The target is a DUF2442 domain-containing protein from Chloroflexota.

Target sequence: MLHEMVEVTNFRITGPYRLWLEFDDGAAQEIDFEPILYGNLYGPLRNPEVFAQVEIDPIARTLVWPNGADFDPETLRNWPQYRDAWIEAVARLRERDPAPVA

Starting nanobody, numbered sequentially along the chain: QVQLQESGGGLVQAGGSLRLSCAVSGSNFRIIYSGWYRQAPGKQREFVASINSRGVINYRDSVKGRFTISRDNAKNTVYLQMNSLKPEDTAVYYCNAEIIDYDRYRTLQEYWGQGTQVTVSS

A model of the two together, with the target as the first chain:
């Protein structure tokens, strides 16, 4: 690994649960979060009003949502490497995930 | 590798207090959510209290004002201070944590403790 300290520098909402992200190394990613929004921290983000309130935390330099949910910037920067493993990992939580409500 | 161990349960008279602890052990993880749940015999497990990595706290309505959740990040330990205990608080209390496991592709993982009995006599 050349560098683990990546920063999210900009984002744009491109769909219901989709964000386009820019990083300090000049890379960009478009991420669909919908398949992984399960569990007690991330499940509430399935409420579209909550998801849309995403911001960049100026201290952590990554995405943050109103309930305190965030992601490691390295995970976002290299999302294609982690996407399938995340979907697999949350599979058990889909059975039990409290449904987000409008 | 990651393990949760509850402690602090026991028998107490109504109106008394107990402090539960949940220690998270292991290596190379980040705790993003900690919570307490409880289950009485013949009933479904129910939410009691939670604290997330940003410090956002939630309580079940029936324990608000009596129970306080807190954490010690240096010890990877979450606490539940239970005051003004009532017989209906009798249950096995389970610690729950959601973590990012850096040894498992940086993915979200969920863990549960084995439970600690809290018995409140009238």

All structures and outcomes here come from computational prediction, and none has been checked by experiment.

The first variant pairs N52F in CDR2 with T107D in CDR3, and the predicted verdict is a loss. The binder's Asn52 hydrogen-bonds to the backbone of target Asn67, which a phenylalanine ring cannot do. Its Thr107 rests on Ala85, Trp86 and Ala89 of a target helix, while Asp107 gives up Ala85 and brings charge to a nonpolar patch. Either swap could be responsible, and the starting design remains the reference.

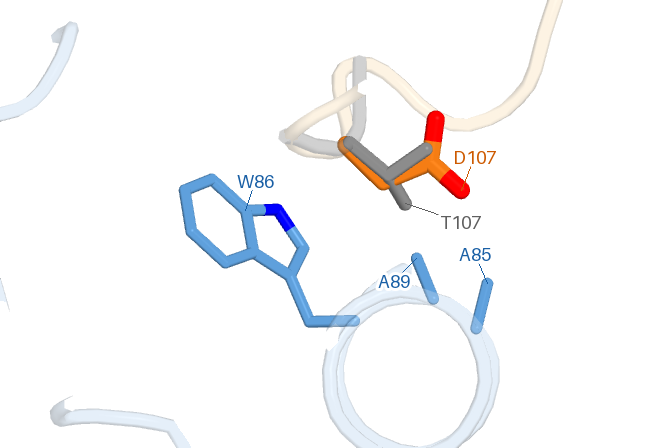
T107D beside target Ala85, Trp86 and Ala89, with the old side chain gray, the new one orange and target residues blue. Dashes in these pictures mark polar contacts in a single prediction; the text follows the consensus of the predictions, so the two can differ.

As a result of I100R in CDR3, predicted affinity falls sharply. Ile100 lies against target Trp86, whereas arginine reaches Tyr42 and Phe71 and forms a salt bridge with Asp72. The binder's Arg106 also loses its backbone hydrogen bond to Trp86. The new polar contacts apparently cannot replace a snug hydrophobic fit against the tryptophan.

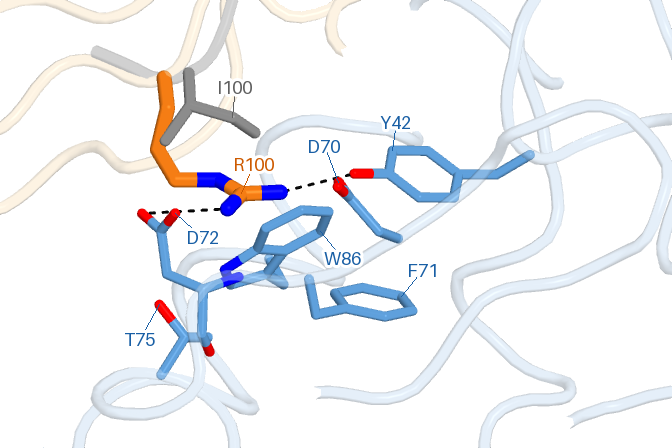
I100R with target Tyr42, Phe71, Asp72 and Trp86.

Swap in N52D and Y102K, and the nanobody ends up a weaker binder in the model. Asp52 only grazes target Asn67, having lost both the backbone hydrogen bond and the contact with Leu41. In CDR3, Tyr102 hydrogen-bonds to target Asp72, but lysine finds no stable partner despite its complementary charge. The two effects cannot be separated here.

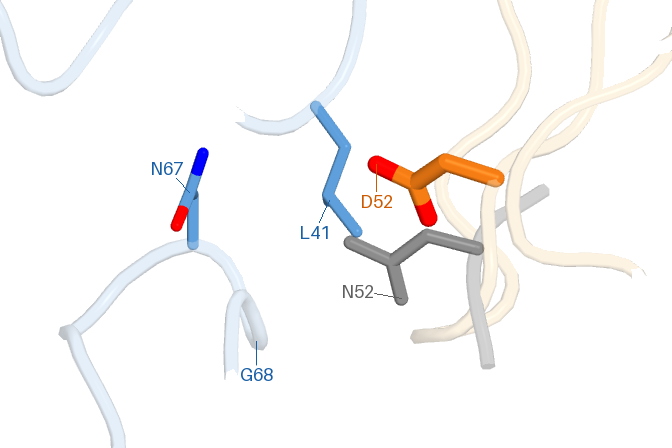
N52D with target Leu41, Asn67 and Gly68.

For V56Y in CDR2, the computed verdict is a gain. Valine hardly reaches target Asn67, while the longer tyrosine lies along Asn67 and Gly68 and hydrogen-bonds to the backbone of Pro66. Fuller contact with this loop probably explains the benefit, and the variant becomes the reference.

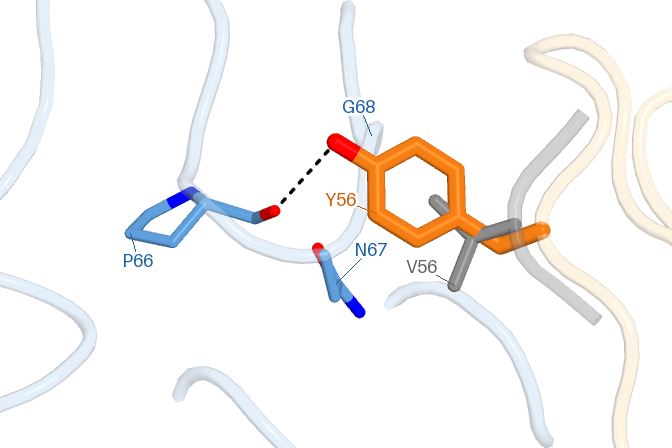
V56Y with target Pro66, Asn67 and Gly68.

With Y102R and Y105F, both in CDR3, predicted affinity drops. Arg102 turns the hydrogen bond with target Asp72 into a salt bridge, and Phe105 adds target Tyr82 to the existing Ala85 contact. However, the binder's Arg106 loses its salt bridge to Glu74. Crowding two arginines near the same acidic patch may be costly, though neither swap is isolated.

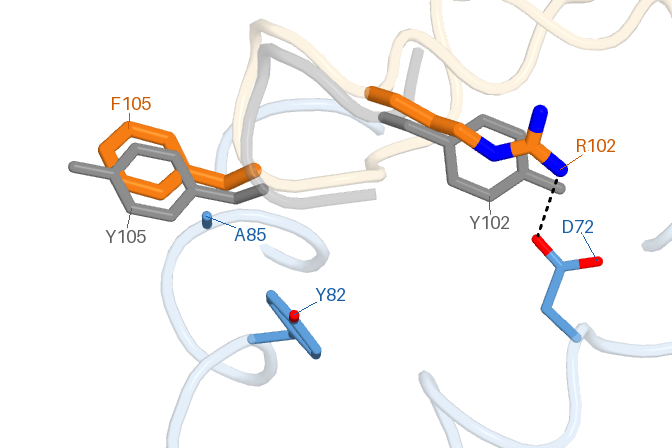
Y102R and Y105F with target Asp72, Tyr82 and Ala85.

Swap in N52T and Y56V, and the nanobody is predicted to bind more tightly. Thr52 stays against target Leu41 without the hydrogen bond to Asn67. The restored Val56 loses the bond to Pro66 but now rests on Asn67 and Gly68, and the binder's Arg54 gains contact with target Asp57 and Asp70. This new reference differs from the start only by Thr52, suggesting that a small branched residue helps CDR2 settle onto the target.

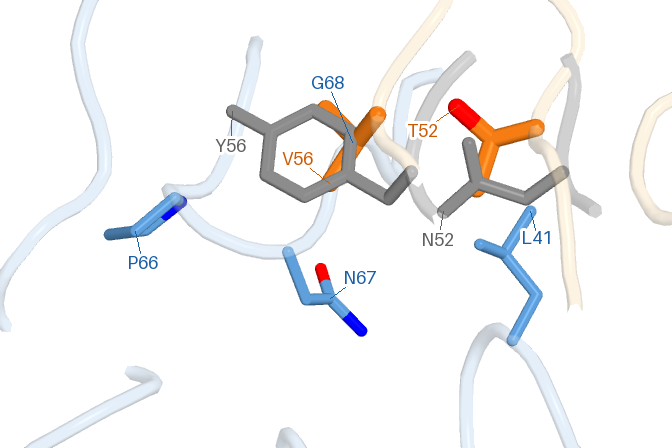
N52T and Y56V with target Leu41, Pro66, Asn67 and Gly68.

The predicted verdict on Y33R in CDR1 is a loss. Tyr33 covers target Asn40 and Leu41, but arginine keeps only Asn40. Other binder residues suffer too: Thr52 leaves Leu41, Val56 leaves Gly68, and Asn96 loses its hydrogen bond to Asn40. A flexible, charged chain seems to support this region less well than a ring.

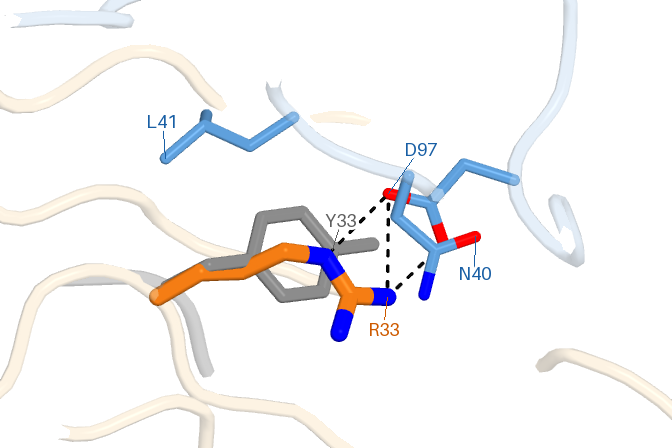
Y33R with target Asn40 and Leu41.

After Y102L, modelled affinity is essentially unchanged, so the reference stays. Leucine makes no lasting target contact, giving up the tyrosine's hydrogen bond to Asp72, and the binder's Arg30 loses its salt bridge to the same aspartate. These links to Asp72 appear dispensable.

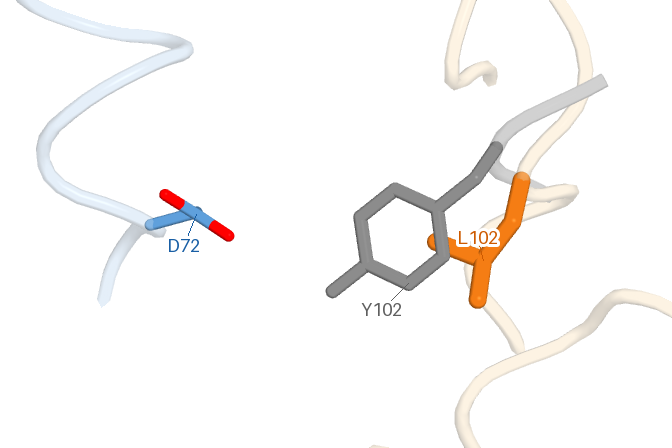
Y102L with target Asp72.

Swap in N96Y and T107W, both in CDR3, and the model gives a much weaker binder. Tyr96 still hydrogen-bonds to target Asn40, and Trp107 touches the same three helix residues as threonine. Yet the nanobody shifts on the target: its Glu98 loses Gly39 and the bond to the Leu41 backbone, and its Ile100 leaves Trp86. One or both large rings probably push the surfaces out of register.

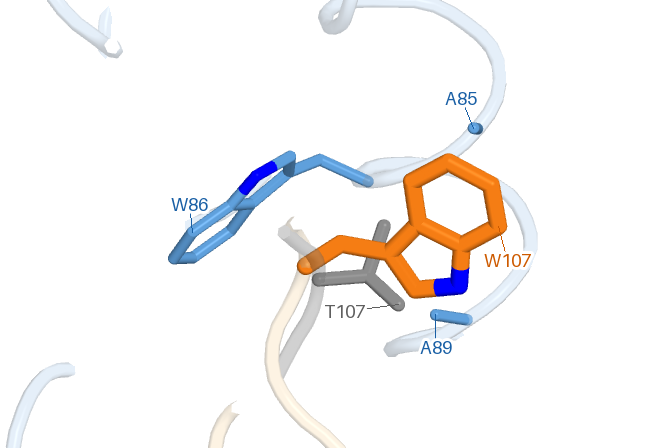
T107W with target Ala85, Trp86 and Ala89.

For T107E, the computed verdict is neutral, and the swap is not kept. Glutamate lets go of target Ala85 and Trp86, retains Ala89 and forms a salt bridge with Arg92. The added charge pair plausibly offsets the lost packing.

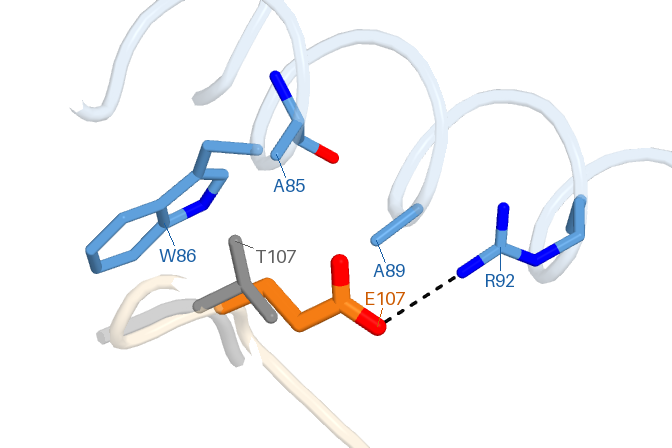
T107E with target Ala85, Trp86, Ala89 and Arg92.

As a result of E98L in CDR3, predicted affinity declines. Glu98 sits against target Gly39 and Asn40, hydrogen-bonding to the Asn40 side chain and to the backbone of Asn40 and Leu41. Leucine merely touches Leu41, and the binder's Thr107 slips off Ala85 and Trp86. A carboxylate can accept several hydrogen bonds at once, which likely explains why this loop prefers it to a hydrocarbon.

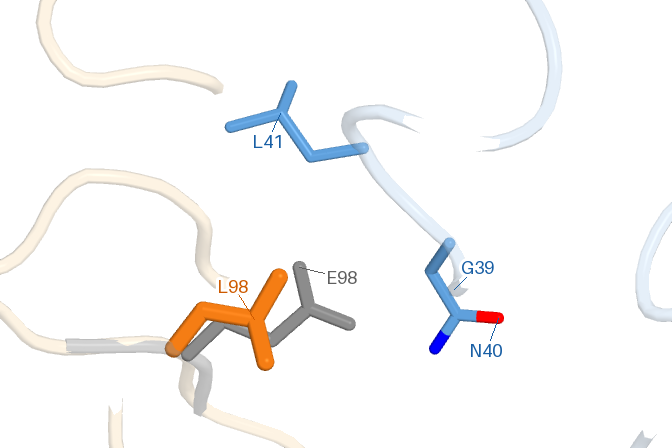
E98L with target Gly39, Asn40 and Leu41.

Swap in E98F and the nanobody ends up far weaker in the prediction. The model no longer places it on the target with confidence, so there are no reliable new contacts to read. Phenylalanine presumably removes the same hydrogen bonds as leucine while adding a rigid ring that is harder to accommodate.

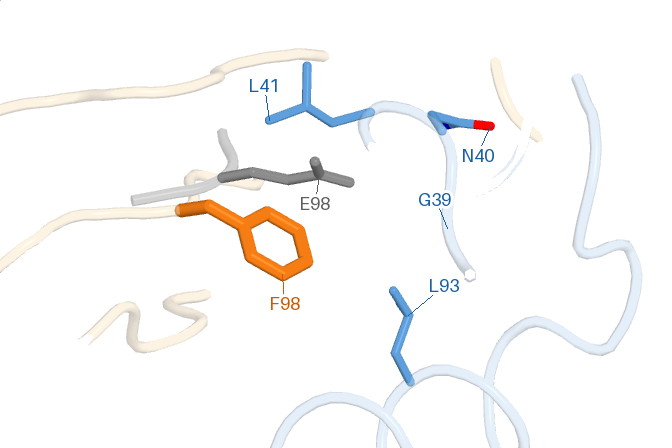
E98F with target Gly39, Asn40 and Leu41.

The pair V56N and R106G earns a predicted gain and becomes the reference. Asn56 hydrogen-bonds to the backbone of target Pro66, as tyrosine did. In CDR3, Gly106 sheds the arginine's contacts with target Asp72, Thr75 and Tyr82 but keeps the backbone hydrogen bond to Trp86. The benefit could come from the new bond, from glycine letting the loop relax, or from both.

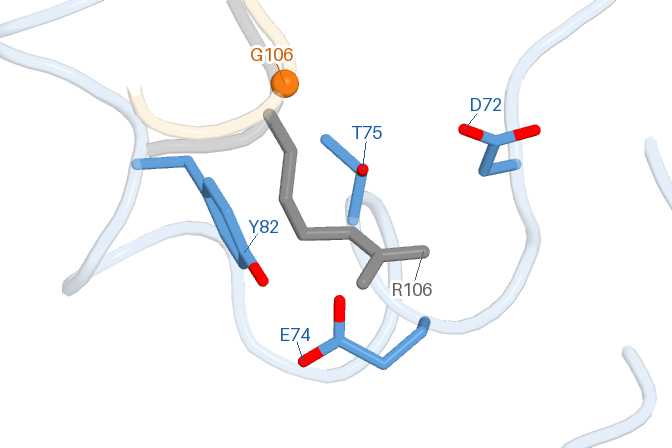
R106G with target Asp72, Glu74, Thr75 and Tyr82.

With R30G in CDR1, computed affinity drops steeply. Arg30 forms salt bridges with target Asp70 and Asp72, while glycine holds no steady contact, and the binder's Tyr102 also loses its bond to Asp72. Since the Asp72 links could be spared earlier, the Asp70 bridge is probably the important one, although glycine may also loosen the loop.

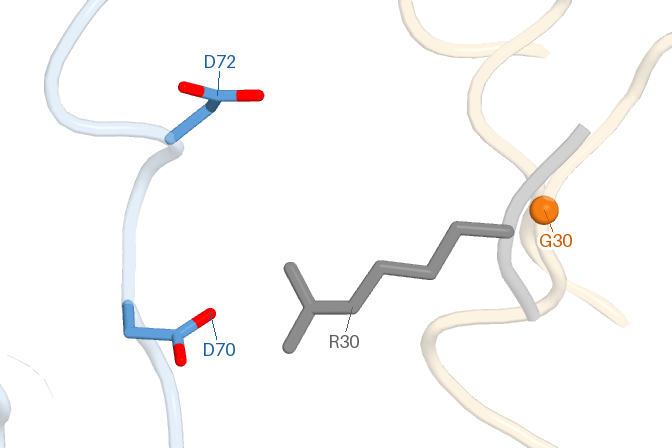
R30G with target Asp70 and Asp72.

Swap in Y105R and the nanobody is expected to bind more strongly. In this reference, Tyr105 only brushes target Tyr82 and Ala85. Arginine lies against Ala85 and forms a salt bridge with Glu88, which seems to outweigh any repulsion from the target's nearby Arg92. This variant takes over as the reference.

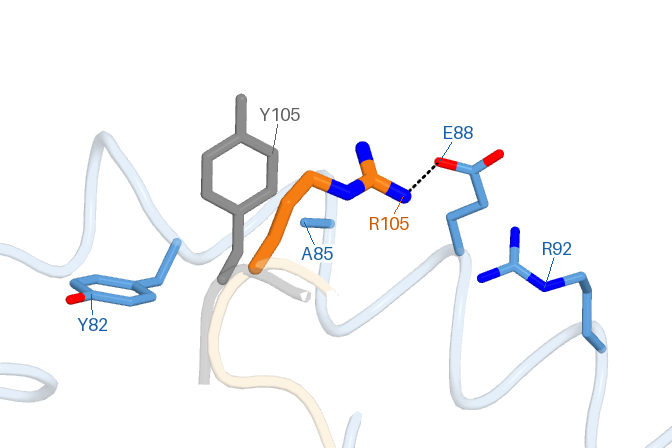
Y105R with target Tyr82, Ala85, Glu88 and Arg92.

The predicted verdict on Y33H is neutral, leaving tyrosine in place. Tyr33 here touches target Asn40, and histidine touches both Asn40 and Leu41. Set beside the arginine result, this suggests that a flat ring suits the position and that its exact identity matters less.

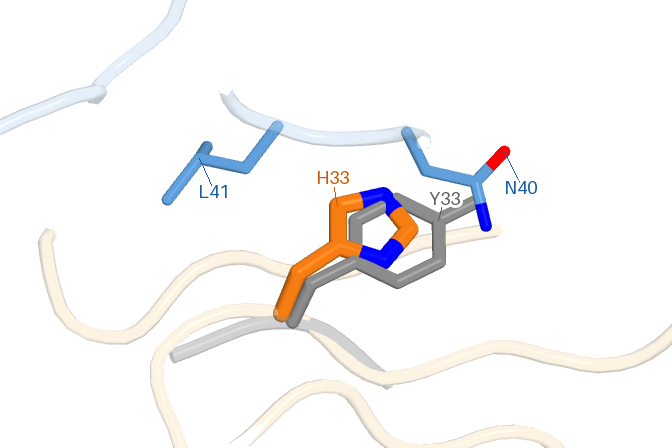
Y33H with target Asn40 and Leu41.

Following E110Q in CDR3, affinity is neither gained nor lost to any clear degree in the model, so the reference holds. Glutamine still rests on target Leu93, though the backbone hydrogen bond with target Arg96 disappears, as does one bond from the binder's Glu98 to Asn40. The negative charge at position 110 appears unnecessary.

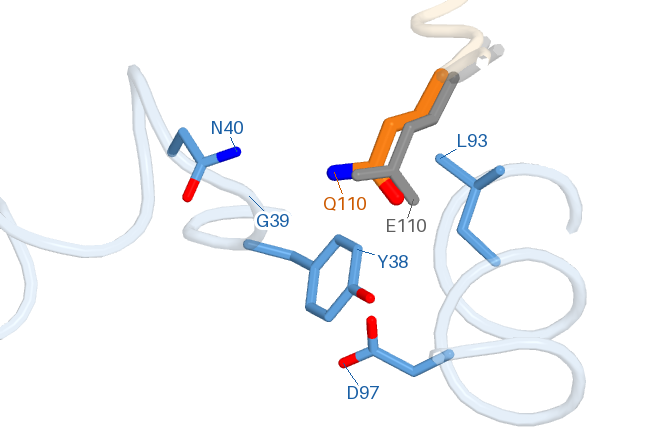
E110Q with target Asn40 and Leu93.

Swap in Y102S and the nanobody is predicted to bind much like the reference, which is retained. Tyr102 by now only skims target Asp72, and serine makes no stable contact. As with leucine, there seems to be little to lose here.

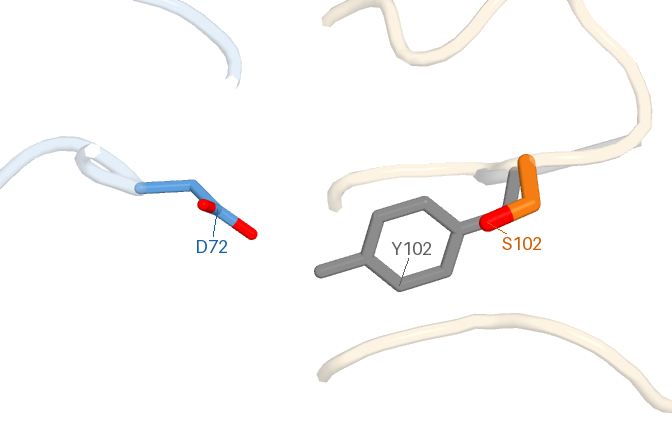
Y102S with target Asp72.

The best design overall carries N52T, V56N, Y105R and R106G. It is predicted to bind far better than the start, with a confidently modelled interface.

Final sequence: QVQLQESGGGLVQAGGSLRLSCAVSGSNFRIIYSGWYRQAPGKQREFVASITSRGNINYRDSVKGRFTISRDNAKNTVYLQMNSLKPEDTAVYYCNAEIIDYDRRGTLQEYWGQGTQVTVSS

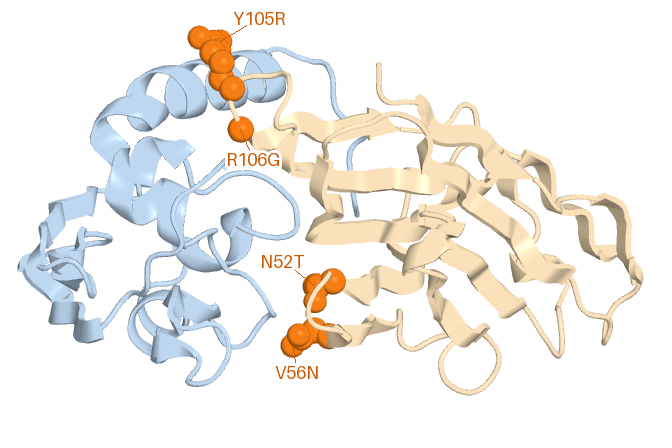
The final complex, with the target pale blue, the binder pale orange and side chains that differ from the start as orange spheres.

The predictions favor a binder built around three CDR positions: Glu98 accepting hydrogen bonds from the target's Asn40 and Leu41, hydrophobic Ile100 against Trp86, and Arg30 paired with Asp70. They also favor a ring at binder position 33 beside Asn40 and a compact threonine at 52 against Leu41. Along the target helix, Arg105 is preferred for reaching Glu88, while position 107 accepts either threonine for packing or glutamate for pairing with Arg92. Asn56, bonding to the Pro66 backbone, and Gly106 are favored as a pair. Position 102 tolerates leucine or serine, and 110 can do without its charge.

The predictions argue against hydrophobic replacements at binder position 98, arginine at 33 or 100, glycine at 30, and bulky rings at 96 and 107 together. No variant that adds positive charge near target Asp72 improves predicted binding, so a new salt bridge seems worthwhile only where it leaves the existing fit intact.